# Three helices on an acidic face: a minibinder for a pullulanase domain

## How the starting design sits

The target is a pullulanase from Savagea, possibly a single domain of it; pullulanases are enzymes that cut the branch-point linkages of glucans such as pullulan.

Target sequence: MEIQLKEIERIEDPTGILAGVREEVHFVVRFEDEEDELYRADGIGVRLLIHVDEQAILAHFIYETADGAILQYELDEDELQALYEHYAQNK

The binder is a minibinder of 64 residues, built from three helices.

Starting design: NNSSGGAAAARFQPALDKAVLLIHRAGKDGSEDLLREAERVIRENPEIAEPAGYFLDYYRRKYQ

Predicted starting complex, target first:
């Protein structure tokens, strides 16, 4: 899959409820297999929530770049790992 | 071994983190679709309602 990192954003926690620092990471991802249900010619949007100190993905969602509609699919472990590695190399 | 427990405590942090991601983005984008999805996560995981509600109230006041 082709990965484009678009933005990294620090999450504000004014309530103090969350332990540790979290970042939101925005990707556009294009799958190579045109028969994949997630294949789009212009890719799909992915947003990750990252725990910076634990180096872990805490949550994610994916969406249609054309209209922002949330897709009810989840990325698998290998796909999430690839996104984390891309984030780690470019932050 | 199927003793994963399904306990509300075991699902608390993952559900809260998902809700926080959705609430943060909904507030920044003004997206009703993301807000509805966050509310669905809270309904499916009622144990997070209080802490997620604080985030929801904060971002509604900030961005209206």
């Amino acid at each position: 899959m082709e990965i484009q990192l678009k933005e990294i954003e620090r999450i504000e926690d004014p309530t103090g409820i969350l332990a540790g620092v979290r970042e939101e990471v925005h990707f556009v991802v294009r799958f190579e297999d045109e028969e994949d249900e997630l294949y789009r010619a212009d890719g799909i949007g992915v947003r990750l929530l990252i725990h910076v100190d634990e180096q872990a993905i805490l949550a994610h969602f994916i969406y249609e770049t054309a209209d922002g509609a949330i897709l009810q699919y989840e990325l698998d472990e290998d796909e999430l790992q690839a996104l984390y590695e891309h984030y780690a190399q470019n932050k | 071994n199927n003793s994963s427990g399904g306990a509300a405590a075991a699902r608390f942090q993952p559900a809260l983190d998902k809700a926080v991601l959705l609430i943060h983005r909904a507030g920044k984008d003004g997206s009703e679709d993301l807000l509805r999805e966050a509310e669905r996560v809270i309904r499916e995981n009622p144990e997070i309602a209080e802490p997620a509600g604080y985030f929801l109230d904060y971002y509604r006041r900030k961005y209206q």

Every structure and every outcome described here comes from computation; no experiment stands behind any of them.

In the starting model, helix 1 did most of the work, lying against the target's strands. Binder Leu21 sat in the middle, touching target Leu48, Leu49, Ala59, His60 and Phe61, with binder Leu16 and Val20 beside it on target Leu18. Charges surrounded this greasy strip: binder Asp17 paired with target Arg22, while binder Arg25 and Lys28 answered target Glu9, and Arg25 also reached target Glu24. Helix 2 added binder Leu34 against target Phe61 and Ile70. Helix 3 covered the target loop from Glu12 to Leu18, using binder Pro51, Phe55, Tyr58, Tyr59 and Lys62.

## The Pro14 loop and the start of helix 1

The first mutant carried one replacement, Tyr58 to Phe, on helix 3. In the parent, which was then the starting design, the tyrosine rested on target Pro14. Binding to the target was the question, and the predicted result was parity with the parent, which stayed in place. Phe58 touched target Glu12 as well as Pro14. The tyrosine's hydroxyl had made no hydrogen bond to the target in this parent, so its removal probably cost little.

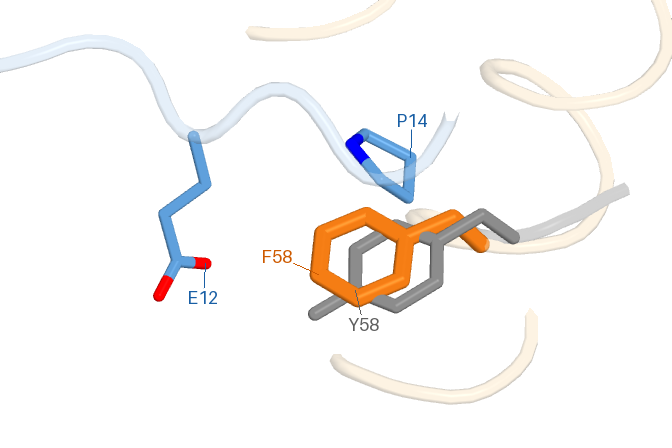
Close-up of Tyr58 to Phe, with the old side chain gray, the new one orange and target residues Glu12 and Pro14 blue. Throughout, dashed lines are the polar contacts of just the one model drawn; a bond that most other predictions lack is treated as absent in the text.

The next mutant changed binder Pro14 to Lys, early in helix 1. This proline, not to be confused with the target's Pro14, had no steady contact with the target. The interface was computed as likely better than the parent's, and the mutant became the new parent. Lys14 made no steady contact either, so the contacts do not explain the gain. A positive charge may simply suit a target so rich in acidic residues.

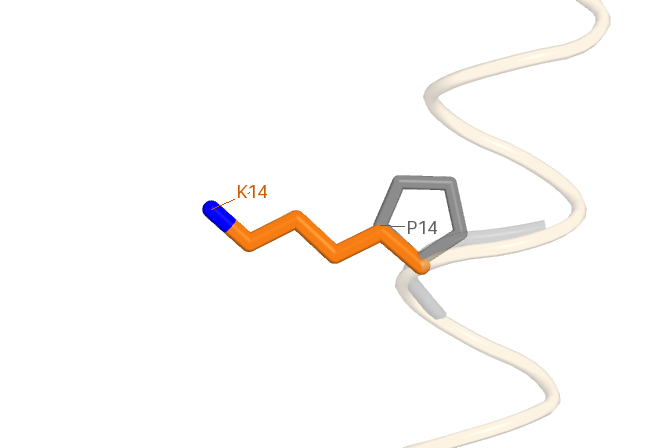
Close-up of binder Pro14 to Lys, with no target residue close enough to be drawn.

## The Ile70 edge and the charged middle of helix 1

Three replacements then came together: Leu34 to Lys and Glu37 to Gly on helix 2, and Tyr58 to Trp on helix 3. In the parent, Leu34 lay against target Phe61 and Ile70, Glu37 touched Ile70, and Tyr58 met Pro14 and now hydrogen-bonded to Glu12. The mutant was predicted to underperform the parent by a wide margin and was dropped. Lys34 still reached Phe61 and Ile70, and its side chain hydrogen-bonded to the backbone of target Gly68. Gly37 touched nothing steadily, and Trp58 kept Glu12 and Pro14 without the hydrogen bond. Binder His24 also lost its hydrogen bond to target Glu24. A charged lysine is probably a poor match for the greasy Phe61 and Ile70, though the three changes cannot be separated.

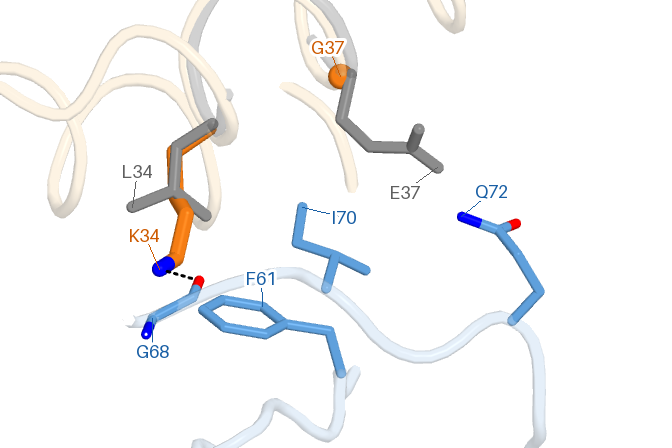
Close-up of Leu34 to Lys and Glu37 to Gly, with target residues Phe61, Gly68, Ile70 and Gln72.

The following mutant combined Arg25 to Trp, Glu37 to Gln and Lys62 to Arg. Arg25 had held salt bridges to target Glu9 and Glu24 while lying along Arg47 and Phe61; Glu37 touched Ile70, and Lys62 paired with Glu12. For this trio, the predicted result was a loss relative to the parent, which was kept. Trp25 spread over target Arg47, Phe61, Tyr63 and Ile70, and its backbone hydrogen-bonded to Glu24. Gln37 had only a slight contact with Ile70, while Arg62 preserved the salt bridge to Glu12. The likeliest weakness is that tryptophan, being uncharged, could not replace the two salt bridges, but the loss belongs to the set.

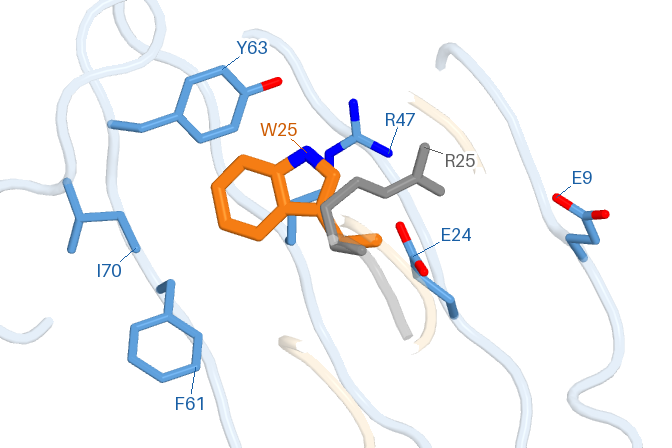
Close-up of Arg25 to Trp, with target residues Glu9, Glu24, Arg47, Phe61, Tyr63 and Ile70.

Leu21 to Lys, Arg25 to Glu and Asp33 to Asn were tried next. Leu21 was the central greasy contact, Arg25 the double salt bridge, and Asp33, on helix 2, only grazed target Ile70. The modelled interface was likely much worse than the parent's, and the parent stood. The model did not place the mutant reliably on the target, so its new contacts cannot be read. One probable reason is charge: Glu25 would put a negative group where target Glu9 and Glu24 had been met by a positive one.

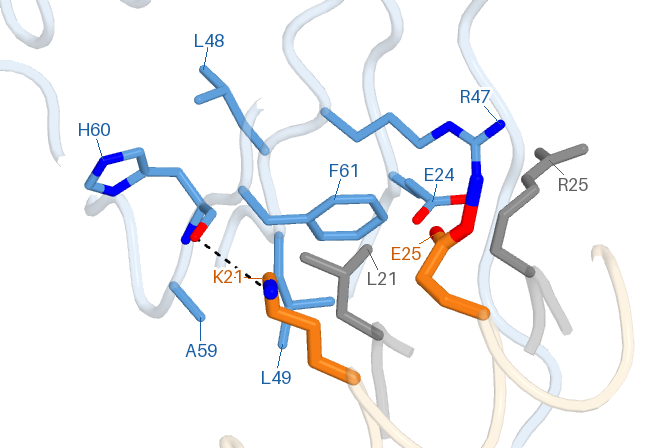
Close-up of Leu21 to Lys and Arg25 to Glu, with target residues Glu24, Arg47, Leu48, Leu49, Ala59, His60 and Phe61.

Another triple mutant brought Ala9 to Leu and His24 to Arg on helix 1, and Asp33 to Ser on helix 2. Ala9 had no steady target contact, and Asp33 again only brushed Ile70. His24 touched target Glu9 and Ile11 and hydrogen-bonded to Glu24. This binder was predicted to outbind the parent by a large margin, and all three replacements were carried forward. Arg24 kept the contacts with Glu9 and Ile11 and formed salt bridges with both Glu9 and Glu24. Leu9 still touched nothing steadily, and Ser33 made only light contact with Gly68 and Ile70. The arginine's full positive charge between two glutamates is a plausible source of the gain, but it was not tested alone.

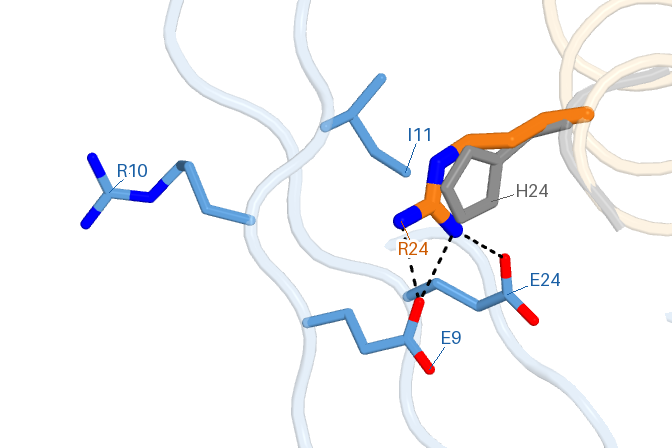
Close-up of His24 to Arg, with target residues Glu9, Arg10, Ile11 and Glu24.

## The proline loop again, and the Phe61 pocket

Tyr58 to Phe was then repeated on the new parent, where the tyrosine once more touched target Pro14 alone. Binding was examined again, and the prediction was again parity, so the parent did not change. Phe58 reached Glu12 and Pro14, as before. An aromatic ring at this position seems to be enough, with or without its hydroxyl.

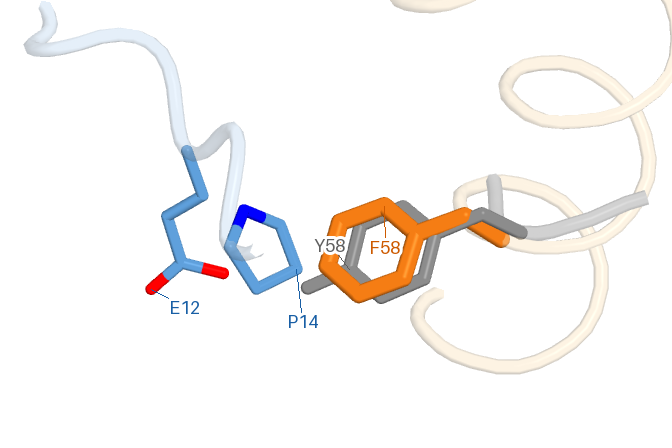
Close-up of Tyr58 to Phe on the later parent, with target residues Glu12 and Pro14.

Next came Leu16 to Glu, Val20 to Ala and Leu34 to Tyr. Leu16 and Val20 both covered target Leu18, and Leu34 sat on Phe61 and Ile70. The mutant's interface was expected to be far worse than the parent's, and it went no further. Glu16 and Ala20 were left with only marginal contact to Leu18, while Tyr34 still touched Phe61 and Ile70. Lys18 also lost its hydrogen bond to the backbone of target His60. Leu18 probably lost much of its greasy cover, although the share owed to Tyr34 is unknown.

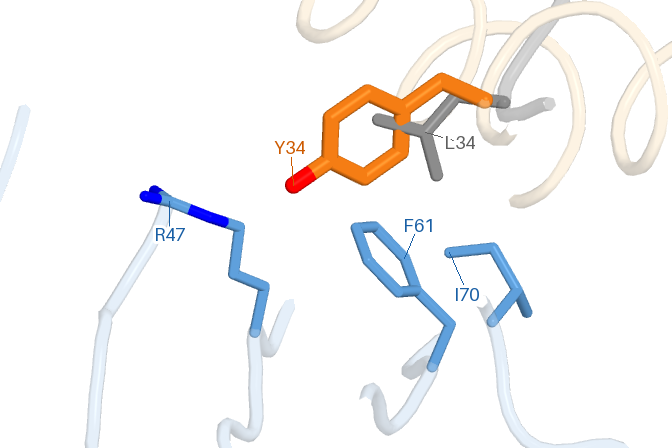
Close-up of Leu34 to Tyr, with target residues Arg47, Phe61 and Ile70.

The next set was Gln13 to Met on helix 1, with Tyr54 to Met and Phe55 to Leu on helix 3. Gln13 had no steady contact, Tyr54 lay on target Thr15, and Phe55 touched Asp13, Ile17 and Leu18. The mutant was predicted to outperform the parent and took its place. Met13 gained light contact with target Ile17, Leu18 and Arg22; Met54 stayed on Thr15, and Leu55 shifted to Pro14 and Thr15. Extra nonpolar contact from Met13 may have helped, but no single replacement can be credited.

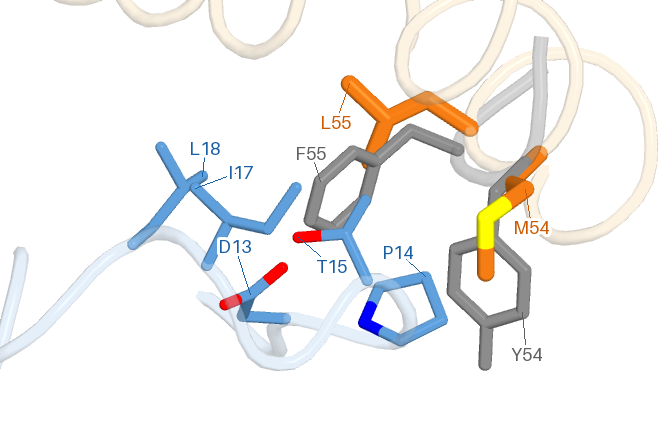
Close-up of Phe55 to Leu and Tyr54 to Met, with target residues Asp13, Pro14, Thr15, Ile17 and Leu18.

Leu34 to Met followed as a lone replacement, at the helix 2 leucine resting on target Phe61 and Ile70. The predicted result was a large loss relative to the parent, which was retained. Met34 kept both contacts and added Tyr63, and the side chain of Ser33 hydrogen-bonded to the backbone of Gly68. Only binder Pro51's contact with Thr15 disappeared. These contacts do not account for so large a drop.

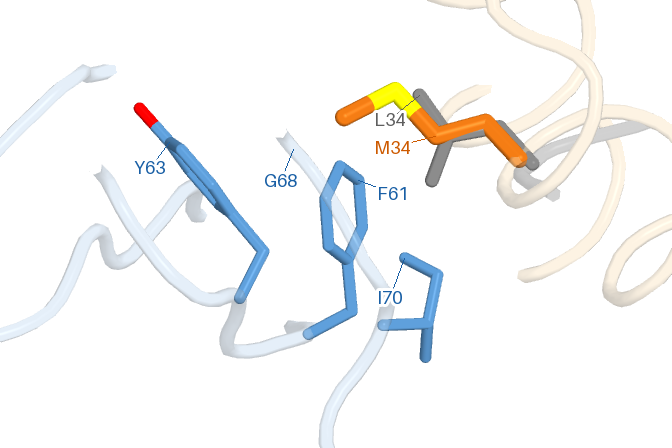
Close-up of Leu34 to Met, with target residues Phe61, Tyr63, Gly68 and Ile70.

## The Arg22 site and the Glu12 end of helix 3

Asp17 to Glu was joined by Val41 to Leu on helix 2 and Ile48 to Val on helix 3. Asp17 formed a salt bridge with target Arg22 and touched Leu49 and Leu58; the other two residues had no steady target contact. The interface was modelled as likely far worse than the parent's, and the set was discarded. Glu17 kept the salt bridge and both leucines, but Val20 moved from Leu18 to Leu49, and Arg25 lost Phe61. Glutamate's extra length may have disturbed the fit around it, though the two changes away from the target could also be to blame.

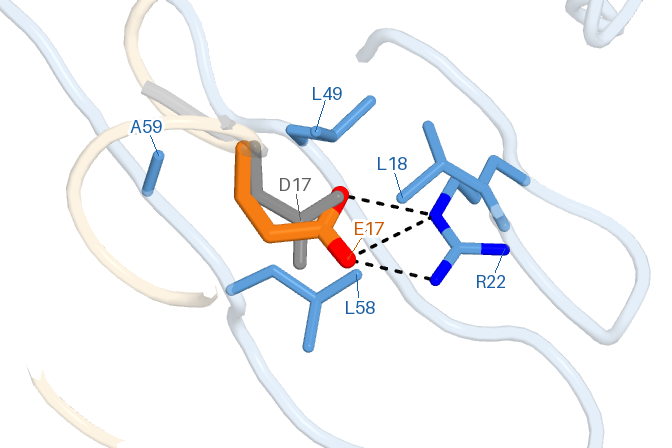
Close-up of Asp17 to Glu beside Val41 to Leu and Ile48 to Val, with target residues Leu18, Arg22, Leu49, Leu58 and Ala59.

Met13 to Phe, Asp17 to Ile and Arg24 to Val, all on helix 1, were then combined. Met13 made light contact with Ile17, Leu18 and Arg22, Asp17 held Arg22, and Arg24 bridged Glu9 and Glu24. This binder was predicted to fall far short of the parent, which remained. Ile17 touched Leu18 and Leu58, while Phe13 and Val24 had no steady contact. The loss of charged partners for Arg22, Glu9 and Glu24 is the probable common thread.

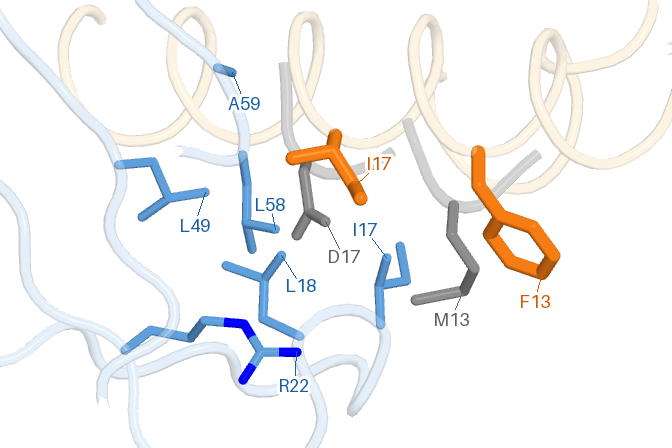
Close-up of Asp17 to Ile and Met13 to Phe, with target residues Ile17, Leu18, Arg22, Leu49, Leu58 and Ala59.

Lys62 to Arg was next tried alone, at the helix 3 lysine paired with target Glu12. The prediction for binding was a loss relative to the parent, and lysine stayed. Arg62 kept the salt bridge, but neighbouring Tyr59 lost its side-chain hydrogen bond to the backbone of Glu12. The bulkier arginine may have crowded that tyrosine.

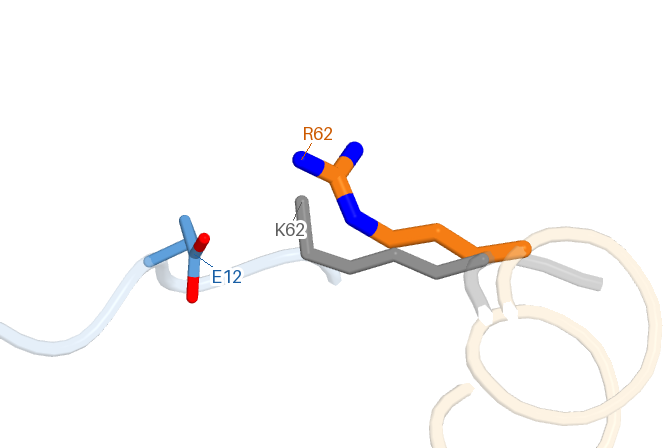
Close-up of Lys62 to Arg, with target residue Glu12.

Leu55 to Phe restored the original aromatic residue where leucine had been touching target Pro14 and Thr15. Its interface was computed as likely equal to the parent's, and the parent was left unchanged. Phe55 covered Asp13, Pro14, Thr15 and Leu18, but Leu21 lost Arg47 and Pro51 lost Thr15. Those gains and losses may have roughly cancelled.

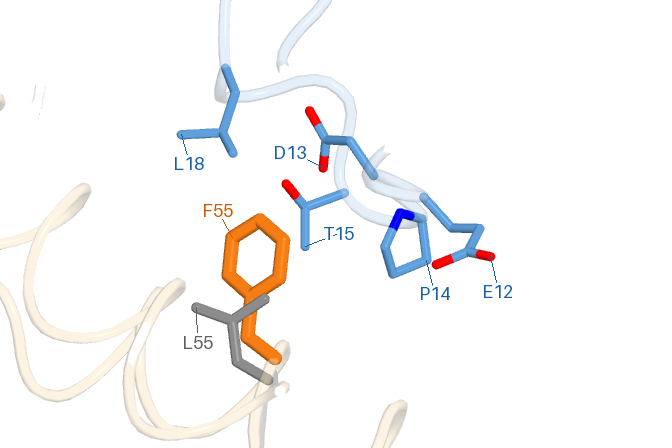
Close-up of Leu55 to Phe, with target residues Glu12, Asp13, Pro14, Thr15 and Leu18.

Asp17 to Glu returned in new company, with Arg25 to His and Tyr58 to Asp. Asp17 still bridged Arg22, Arg25 bridged Glu9 and Glu24, and Tyr58 touched Pro14 and hydrogen-bonded to Glu12. The mutant was predicted to underperform the parent badly and was not adopted. Glu17 kept its salt bridge, His25 had only a hydrogen bond to Glu24 in place of two salt bridges, and Asp58 made no steady contact. Weaker charge pairing at position 25 probably contributed, in a share that cannot be isolated.

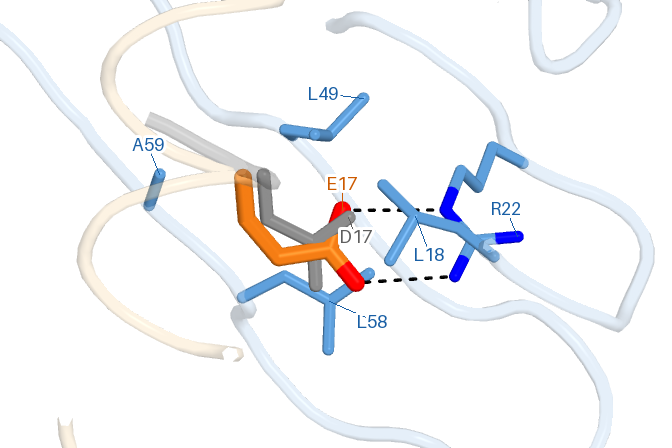
Close-up of Asp17 to Glu beside Arg25 to His and Tyr58 to Asp, with target residues Leu18, Arg22, Leu49, Leu58 and Ala59.

Asp17 to Tyr, on its own, removed the acid that paired with Arg22 and touched Leu49 and Leu58. The predicted result was a large loss relative to the parent, which again stood. Tyr17 touched Leu18, Leu49 and Leu58, but the salt bridge was gone. Added nonpolar contact apparently did not make up for the lost charge.

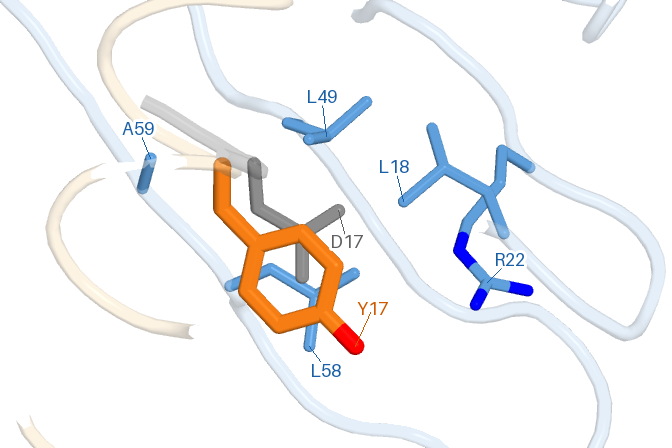
Close-up of Asp17 to Tyr, with target residues Leu18, Arg22, Leu49, Leu58 and Ala59.

The overall best was therefore the parent set by Gln13 to Met, Tyr54 to Met and Phe55 to Leu, which also carried Ala9 to Leu, Pro14 to Lys, His24 to Arg and Asp33 to Ser. It was predicted to be far better than the starting design.

Final design: NNSSGGAALARFMKALDKAVLLIRRAGKDGSESLLREAERVIRENPEIAEPAGMLLDYYRRKYQ

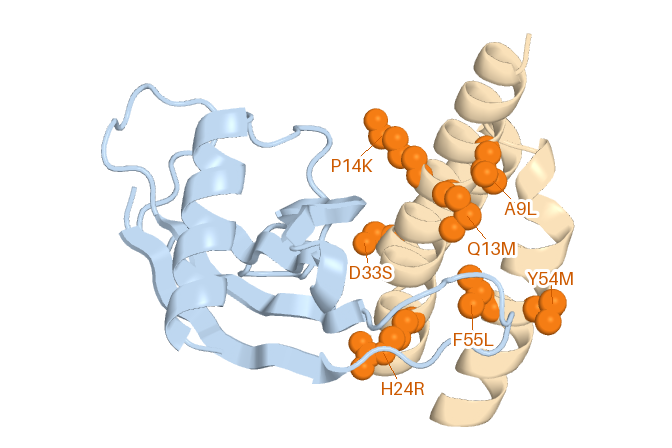
The whole final complex, with the target pale blue, the binder pale orange and the side chains that differ from the start shown as orange spheres.

## What this target wants from a binder

The predictions favor a helix 1 that is greasy in the middle and charged around it. Leucine at binder position 21 covers the target's Leu48, Leu49, Ala59 and Phe61, and nonpolar residues at 16 and 20 cover Leu18; polar or smaller substitutes there appeared only in mutants that did much worse, always in company.

Charge should be matched to the target's. Arginine at 24 and 25 and lysine at 28 answer target Glu9 and Glu24, and every mutant that lost arginine at either 24 or 25 fared worse, though never through that change alone. Position 17 calls for aspartate facing target Arg22. Tyrosine failed there by itself, and glutamate failed twice in combinations despite keeping the salt bridge.

On helix 2, leucine at 34 is strongly favored against Phe61 and Ile70, since even methionine alone was costly. On helix 3, position 58 accepts tyrosine or phenylalanine, and position 55 accepts leucine or phenylalanine. Lysine at 62 is preferred to arginine for target Glu12. Lysine at 14 helped without a visible contact, a reminder that contacts do not explain everything.

What to avoid, on these predictions, is an acid facing Glu9 and Glu24, an uncharged residue opposite Arg22, and the assumption that a similar side chain, or a contact kept, means binding kept.